# Designing a minibinder for a Streptomyces 4'-phosphopantetheinyl transferase domain-containing protein

Target: MIPAPASGAAVTRLHTEAAPGVWVVVEPVSTPADDSAGLTPHDLAAAEHLPEWRARELLAARRALRRLLAAHFPQARHAPVAYTDRGAPRLEDLPRLGISVSHDGGTVAACAALDHAVGVDLQHPPDTVSDGMLRRCAKTHTERLAHLPMAARTREFAWLWTVREAIVKADGTGLAGGLWTADITPYSRHGASGRHRWVSLREQSPIPLSCAYAPLSAPTPSVERPLENDSE

Starting binder: MRDYDFDDPEEAFEDFLEDVRGVDDYDELVEELAEFLYALEHADDDDFEEDESRREYFRRPARKSVDWIWNRLRR

Co-folded model of the target and the binder:
């Protein structure tokens, strides 16, 4: 009889320095929780009010983050995760250590960098992509992608999309703002958009995966910050 | 679903946030966001009929984005 097929989905694990000082970890949600010493009581509490499927994803992403922090920023490995008023995650009392997490299709990613705002996104290619979404994502490159077979089109769409999502996350503005402003050339491995630089991990990840980062403002030396100084 | 002004996406999003401010069920928020994202993508399309396969298509991006709203509403 026909032999059983080979495993249909590769398990993606990654631990890499995407750019100098910018670390990325990727692992399955199913990764065993045998290292519960990495999760903090705040991590566990954050999951308490979520449906079970989301709680598993949240804790898996937090475990990946804690592993990354233990390896590269051990002073931060237990810092509670909080959220800005725009919903972006940050570490309490460590405002200069940027963090980001992402999840898709049973896989999670975490990213961190000192003195940078960061964003990470991974996304399995969708089965299809609408003409409107392709135009938003690919902009002046839309016709290049539109002529590809569907599988290649949706795969490159997902790569471009992960860059845009990572930039928005690094900017910290949520669903509003400049998601559509970046000029991202298909098949590129890195680039820049305004203050943000980005890397697409095409050689390291079978799943579309990108991160973005921008330097934080320099700390104000030895002078108290003005109460109403919001511009940097 | 409320009739949002998608000619001004930022205002539409802020109106959406106000509409879901009382939602305390995560899965309900995912469904509301999926409907909002579907309407946003098809704002200029008079063919507005929902079907289940199209709603499922937007549940996935909603699940990826919902935490931005969920965490904002719970501050």
């Amino acid at each position: 009889m026909i032999p059983a097929p080979a495993s249909g989905a590769a398990v993606t694990r990654l631990h890499t320095e995407a750019a100098p000082g910018v670390w990325v970890v990727v692992e399955p949600v199913s990764t065993p929780a045998d290292d519960s010493a990495g999760l903090t009581p705040h991590d566990l509490a954050a999951a308490e009010h979520l449906p079970e499927w989301r709680a598993r994803e949240l804790l898996a992403a937090r475990r990946a983050l804690r592993r990354l922090l233990a390896a590269h920023f051990p002073q931060a490995r237990h810092a509670p995760v909080a959220y800005t008023d725009r919903g972006a995650p940050r570490l309490e009392d460590l405002p200069r250590l940027g963090i980001s997490v992402s999840h898709d299709g049973g896989t999670v990613a975490a990213c961190a960098a000192l003195d940078h705002a960061v964003g990470v996104d991974l996304q399995h290619p969708p089965d299809t992509v609408s003409d409107g979404m392709l135009r938003r994502c690919a902009k002046t490159h839309t016709e290049r992608l539109a002529h590809l077979p569907m599988a290649a089109r949706t795969r490159e769409f997902a790569w471009l999309w992960t860059v845009r999502e990572a930039i928005v996350k690094a900017d910290g503005t949520g669903l509003a703002g400049g998601l559509w402003t970046a000029d991202i050339t298909p098949y590129s491995r890195h680039g820049a958009s305004g203050r943000h630089r980005w890397v697409s991990l095409r050689e390291q990840s079978p799943i579309p995966l990108s991160c973005a980062y921008a330097p934080l403002s320099a700390p104000t030396p030895s002078v108290e910050r003005p109460l109403e100084n919001d511009s940097e | 679903m409320r009739d949002y002004d998608f000619d001004d996406p930022e205002e539409a999003f802020e109106d959406f946030l106000e509409d879901v401010r009382g939602v305390d069920d995560y899965d309900e928020l995912v469904e509301e966001l999926a409907e909002f994202l579907y309407a946003l993508e098809h704002a200029d399309d008079d063919d507005f009929e929902e079907d289940e396969s199209r709603r499922e298509y937007f549940r996935r991006p909603a699940r990826k984005s919902v935490d931005w709203i969920w965490n904002r509403l719970r501050r």

All structures and binding outcomes here are computational predictions, and none has been measured.

## p.Arg63Tyr + p.Lys64Ser

Q: The starting binder is our template, the design to beat. Its Arg63 rests on target Trp53, and Lys64 salt-bridges target Asp121. Do these changes raise, lower or preserve predicted affinity?

A: They lower it, and no reliable pose emerges. Removing two positive charges may be costly, so the template stays.

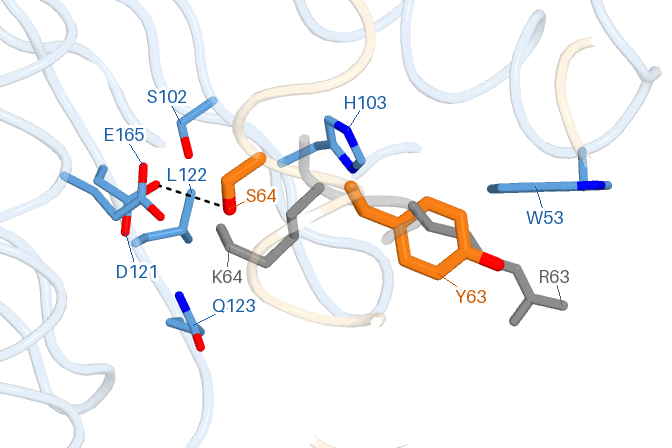
Close-up of p.Arg63Tyr + p.Lys64Ser, with old side chains gray, new ones orange, and target residues, including Trp53 and Asp121, blue. In every panel, a dashed line is a polar contact in that particular model; the text goes by what most predictions agree on, which may be fewer bonds.

## p.Leu40Trp + p.Glu41Asp + p.Lys64Thr

Q: Leu40 grazes target Arg136, Glu41 hydrogen-bonds target Ser130, and Lys64 pairs with target Asp121. Does this variant improve on the template?

A: No, predicted binding is on par, and the template stays. Trp40 packs against target Arg136 and Trp180, Asp41 keeps the hydrogen bond, and Thr64 meets target Asp104. New packing may offset the lost salt bridge.

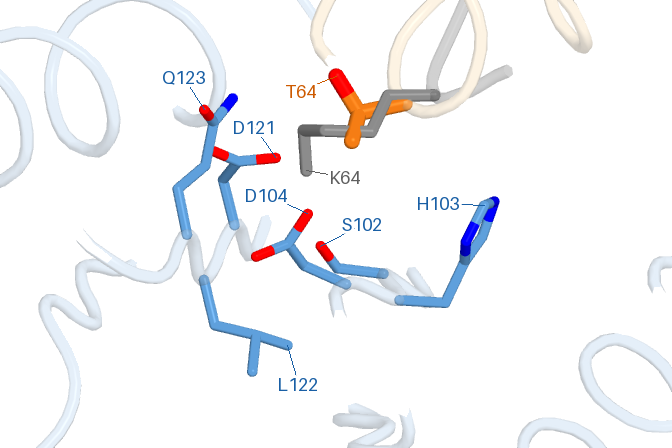
p.Lys64Thr near target Asp104 and Asp121.

## p.Trp68Leu + p.Ile69Asn + p.Arg72Thr

Q: Trp68 lies against target Gly87, Lys169 and Gly174, while Ile69 and Arg72 brush target Leu175 and Asp85, respectively. Are these changes worth keeping?

A: No, predicted binding declines sharply, with no dependable pose. Losing the broad tryptophan ring is the likeliest cause, since the other two contribute little contact.

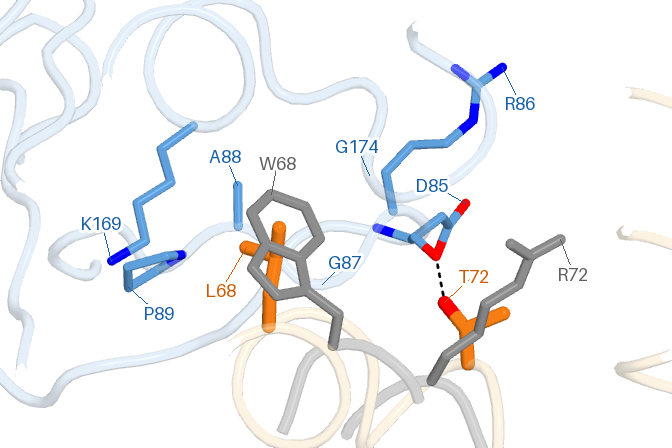
p.Trp68Leu and p.Arg72Thr near target Asp85, Gly87 and Lys169.

## p.Glu41Gln + p.Asn71Gln + p.Arg72Lys

Q: Glu41 touches target Ser130 and Met133, Asn71 rests on target Tyr83, and Arg72 skims target Asp85. What do these changes do to binding?

A: They leave predicted binding about unchanged and are dropped. The binder shifts, with Gln41 reaching target Leu179 and Trp180, and Gln71 bonding to target Ala46's backbone. Trp68 loses some packing, perhaps cancelling the gains.

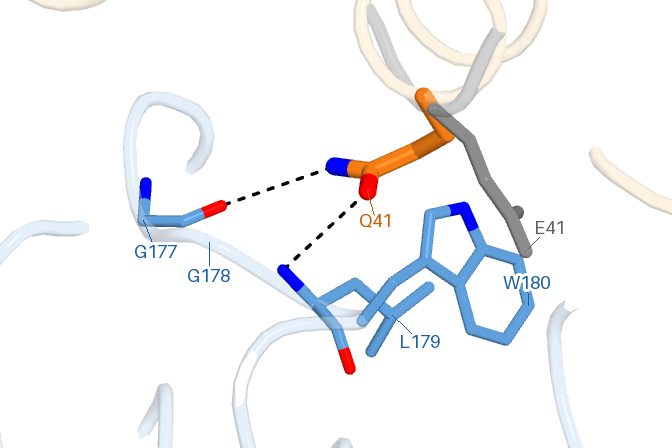
p.Glu41Gln near target Leu179 and Trp180, with the old binder overlaid on the new pose.

## p.Arg63His + p.Lys64Arg

Q: Arg63 and Lys64 both hydrogen-bond target His103, with Lys64 also engaging target Asp121. Is complex formation favoured or disfavoured by these changes?

A: Disfavoured in the prediction, so the template stays. Without a trustworthy pose, we can only infer that a positive charge at 64 is not enough.

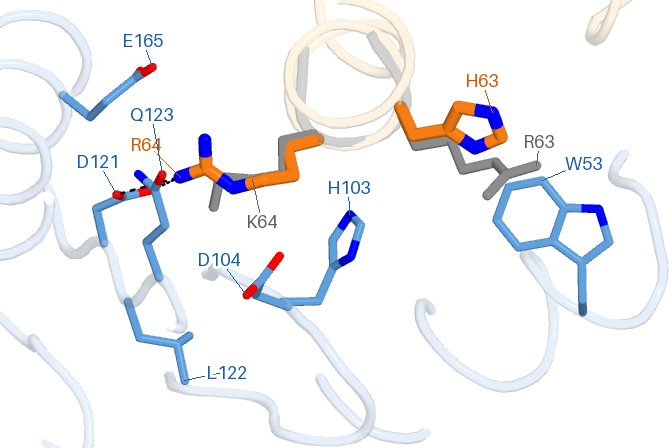
p.Arg63His + p.Lys64Arg near target Trp53, His103 and Asp121.

## p.Tyr26Trp + p.Arg60Tyr

Q: Tyr26 nestles among target Leu50, Pro51, Trp53 and Arg54, and Arg60 salt-bridges target Asp104. Are these changes affinity-enhancing, affinity-reducing or neutral?

A: Affinity-reducing, as modelled, and the template stays. The pose is uncertain, but tryptophan may crowd the site, and tyrosine cannot form a salt bridge.

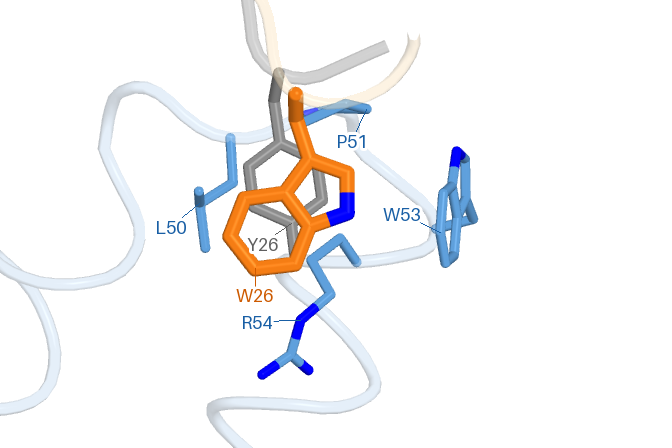
p.Tyr26Trp near target Leu50, Pro51, Trp53 and Arg54.

## p.Lys64Thr + p.Asp67Lys

Q: Lys64 pairs with target Asp121, and Asp67 with target Arg54. Is this variant an improvement?

A: No, it is a large predicted step backward, with no convincing pose. Thr64 was tolerated in another combination, so suspicion falls on placing a positive Lys67 beside the target's arginine.

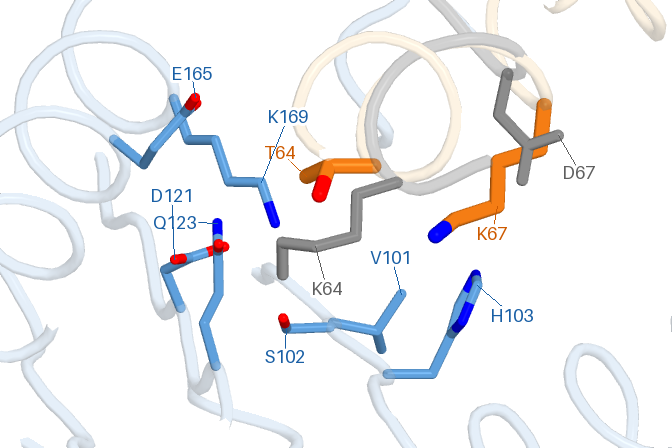
p.Lys64Thr + p.Asp67Lys near target His103, Asp121 and Lys169.

## p.Phe13Leu + p.Glu41Asp + p.Tyr57Phe

Q: Phe13 leans on target Leu175, Glu41 bonds to target Ser130, and Tyr57 to target Thr128's backbone. Would these changes be worth adopting?

A: Not especially, as predicted binding barely moves. Leu13 keeps its contact, Asp41 salt-bridges target Arg136, and Phe57 packs on target Pro126, Met133 and Phe157. These may simply balance the lost hydrogen bonds, and the template stays.

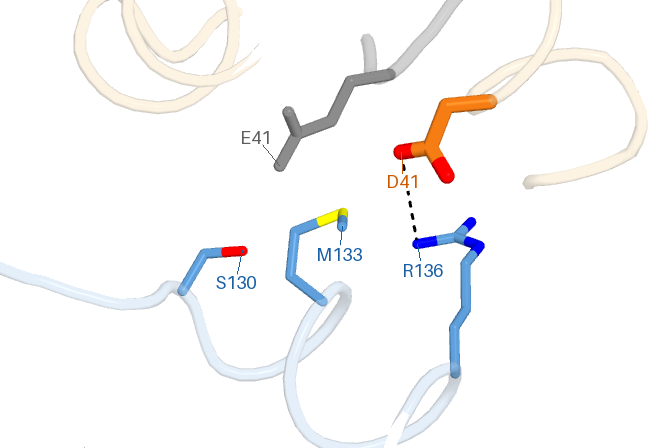
p.Glu41Asp near target Ser130, Met133 and Arg136.

## p.Tyr26Pro + p.Asp27Arg + p.Arg63Tyr

Q: Tyr26, Asp27 and Arg63 all contact target Trp53. How does replacing them affect binding?

A: It severely impairs predicted binding, and the variant is discarded. No credible pose remains. Proline could disrupt the binder's second helix as well as removing aromatic packing.

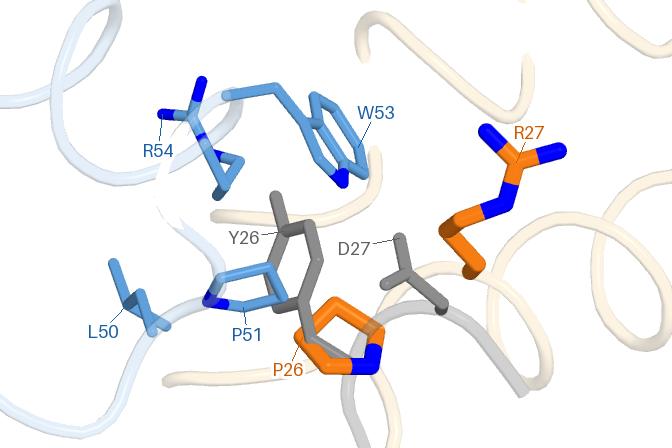
p.Tyr26Pro + p.Asp27Arg near target Trp53 and Arg54.

## p.Tyr26Thr + p.Tyr57Phe + p.Trp68Phe

Q: Tyr26 packs around target Trp53, Tyr57 bonds to target Thr128, and Trp68 covers target Gly87 and Lys169. Do these changes favour the complex?

A: It is predicted to be strongly disfavoured, with no reliable pose, and the template stays. Phe57 was tolerated before, which points toward the smaller residues at 26 and 68.

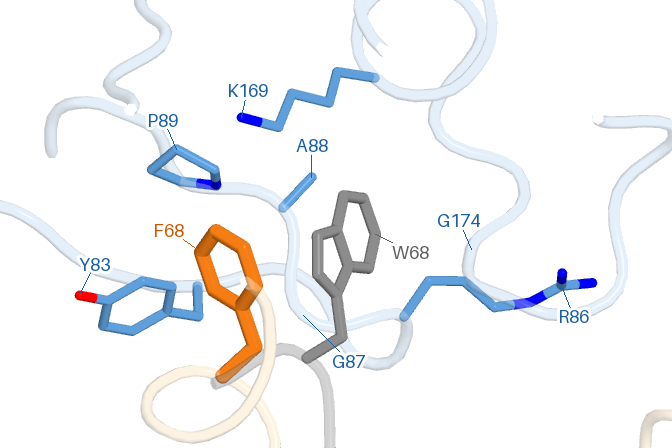
p.Trp68Phe near target Gly87, Lys169 and Gly174.

## p.Glu10Leu + p.Glu41Lys + p.Arg60Gln

Q: Glu10 grazes target Gly177, Glu41 contacts target Ser130 and Met133, and Arg60 pairs with target Asp104. How would you categorise these changes?

A: They reduce predicted affinity and are dropped. The pose is unresolved, but Gln60 gives up a salt bridge, and Lys41 may repel target Arg136.

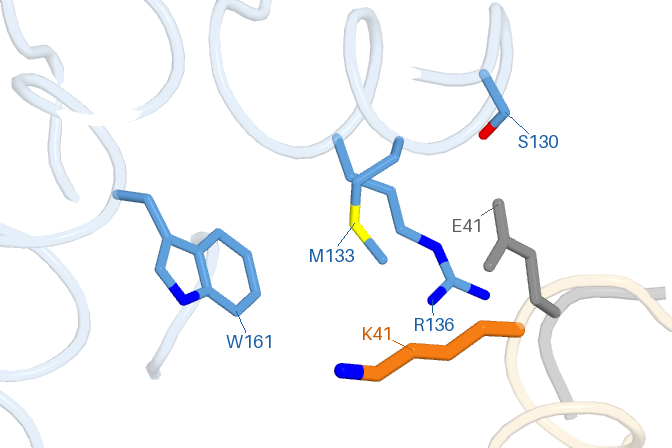
p.Glu41Lys near target Met133 and Arg136, with the variant overlaid on the earlier pose.

## p.Glu41Phe + p.Ser65Arg + p.Arg72Met

Q: Glu41 sits by target Ser130 and Met133, while Ser65 and Arg72 only brush target Leu175 and Asp85, respectively. Does this variant beat the template?

A: Yes, predicted binding improves, making it the new template. Phe41 packs on target Met133, Arg136 and Trp161, Arg65 salt-bridges target Glu165, and Met72 meets target Arg86. Nonpolar packing and charge pairing plausibly both help.

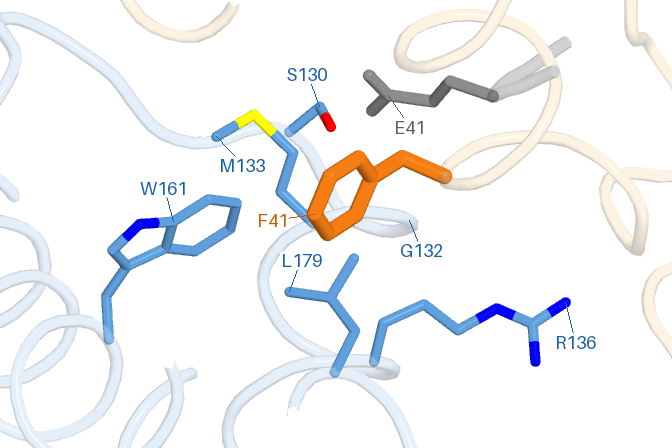
p.Glu41Phe near target Met133, Arg136 and Trp161.

## p.Asp51Asn + p.Arg54Asp

Q: Neither Asp51 nor the binder's own Arg54 makes steady contact with the target. Are these changes worth keeping?

A: Yes, predicted binding improves greatly, and this becomes the template. Asp54 hydrogen-bonds target Ser130 and packs on target Met133, while Asn51 just reaches that serine. The binder shifts, moving Phe41 from target Met133 toward Leu179 and pairing Glu10 with target Arg86. The gain may owe much to this repositioning.

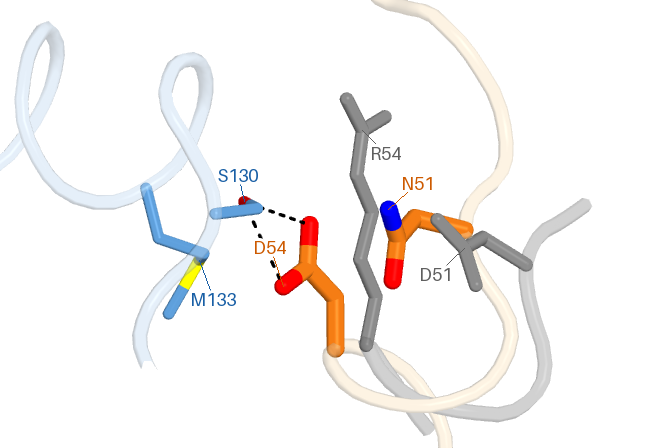
p.Asp51Asn + p.Arg54Asp near target Ser130 and Met133, with the old binder overlaid on the new pose.

## p.Phe13Val + p.Tyr57Phe + p.Pro61Val

Q: Phe13 touches target Leu175, and Pro61 target Trp161. Tyr57 now bonds to target Gln123 and packs among target Pro126, Met133, Phe157 and Trp161. What do these changes do?

A: They enhance predicted binding and are carried forward. Val13 adds target Ala176, Phe57 keeps the packing without the hydrogen bond, and Val61 stays on target Trp161. Replacing proline may steady the third helix, though no change is tested alone.

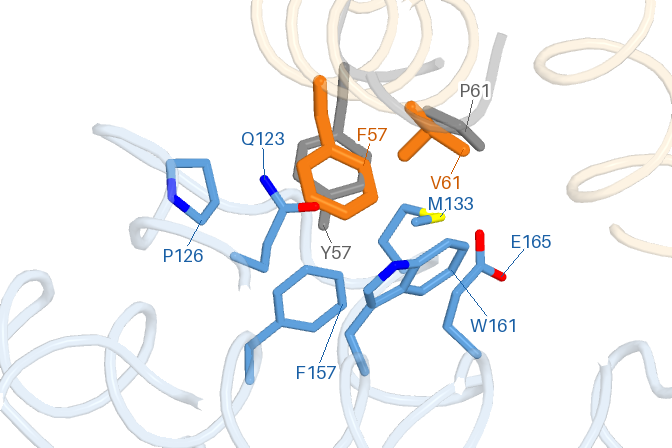
p.Tyr57Phe + p.Pro61Val near target Pro126, Phe157 and Trp161.

## p.Phe57Val + p.Lys64Arg + p.Asp67Ile

Q: Phe57 fills that largely nonpolar pocket, Lys64 pairs with target Asp121, and Asp67 with target Arg54. Is complex formation favoured by these changes?

A: It is disfavoured, as computed, so the template stays. Arg64 bridges target Asp104 and Asp121, but Val57 reaches only target Pro126 and Trp161, and Ile67 loses the salt bridge. The losses apparently outweigh the gain.

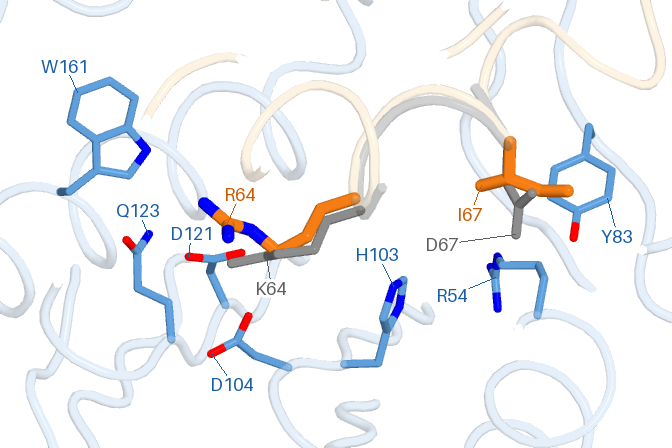
p.Lys64Arg + p.Asp67Ile near target Arg54, Asp104 and Asp121.

## p.Phe41Leu + p.Phe57Asn + p.Trp68Tyr

Q: Phe41 packs on target Trp161, Leu179 and Trp180, Phe57 occupies its pocket, and Trp68 covers target Val168, Lys169, Gly174 and Leu175. Do these changes raise, lower or preserve predicted affinity?

A: They lower it greatly and are dropped. Leu41 loses target Trp161, Asn57 packs only on target Pro126, and Tyr68 only on target Gly87 and Gly174. The smaller side chains probably leave too much surface uncovered.

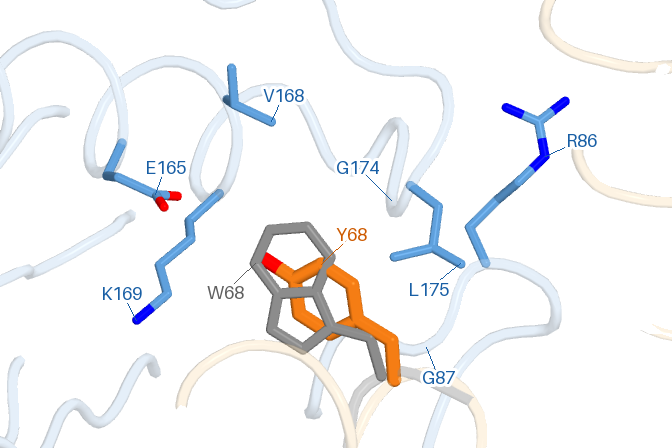
p.Trp68Tyr near target Gly87, Lys169, Gly174 and Leu175.

## What the target wants

The best design carries p.Phe13Val + p.Glu41Phe + p.Asp51Asn + p.Arg54Asp + p.Tyr57Phe + p.Pro61Val + p.Ser65Arg + p.Arg72Met and is predicted to bind far better than the start.

Final binder: MRDYDFDDPEEAVEDFLEDVRGVDDYDELVEELAEFLYALFHADDDDFEENESDREFFRRVARKRVDWIWNMLRR

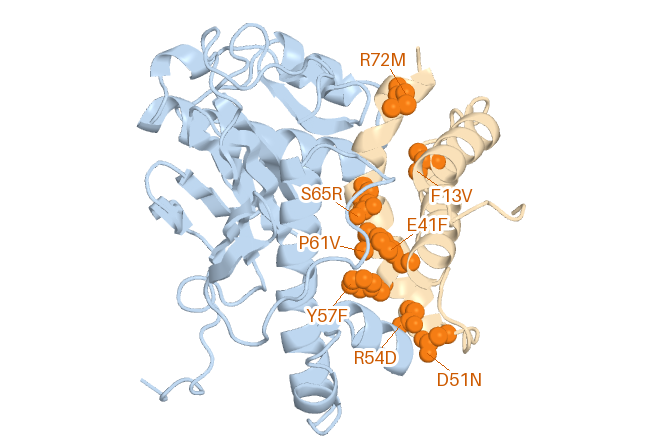
The final complex, with the target pale blue, the binder pale orange and changed side chains as orange spheres.

The predictions favour aromatic binder residues at four sites: Tyr26 by target Trp53, Phe41 and Phe57 around target Trp161, and Trp68 over target Lys169 and Leu175. Valine suffices at binder positions 13 and 61.

They also favour matched charges, with binder Arg60, Lys64 and Arg65 facing target Asp104, Asp121 and Glu165, and binder Asp67 facing target Arg54. Binder Asp54 supplies a short hydrogen-bonding partner for target Ser130.

Because the changes come in groups, the cautions are inferences. The predictions argue against shrinking the aromatic anchors, putting proline at 26, replacing Arg60 or Arg63, and placing lysine at 41 or 67, near the target's arginines.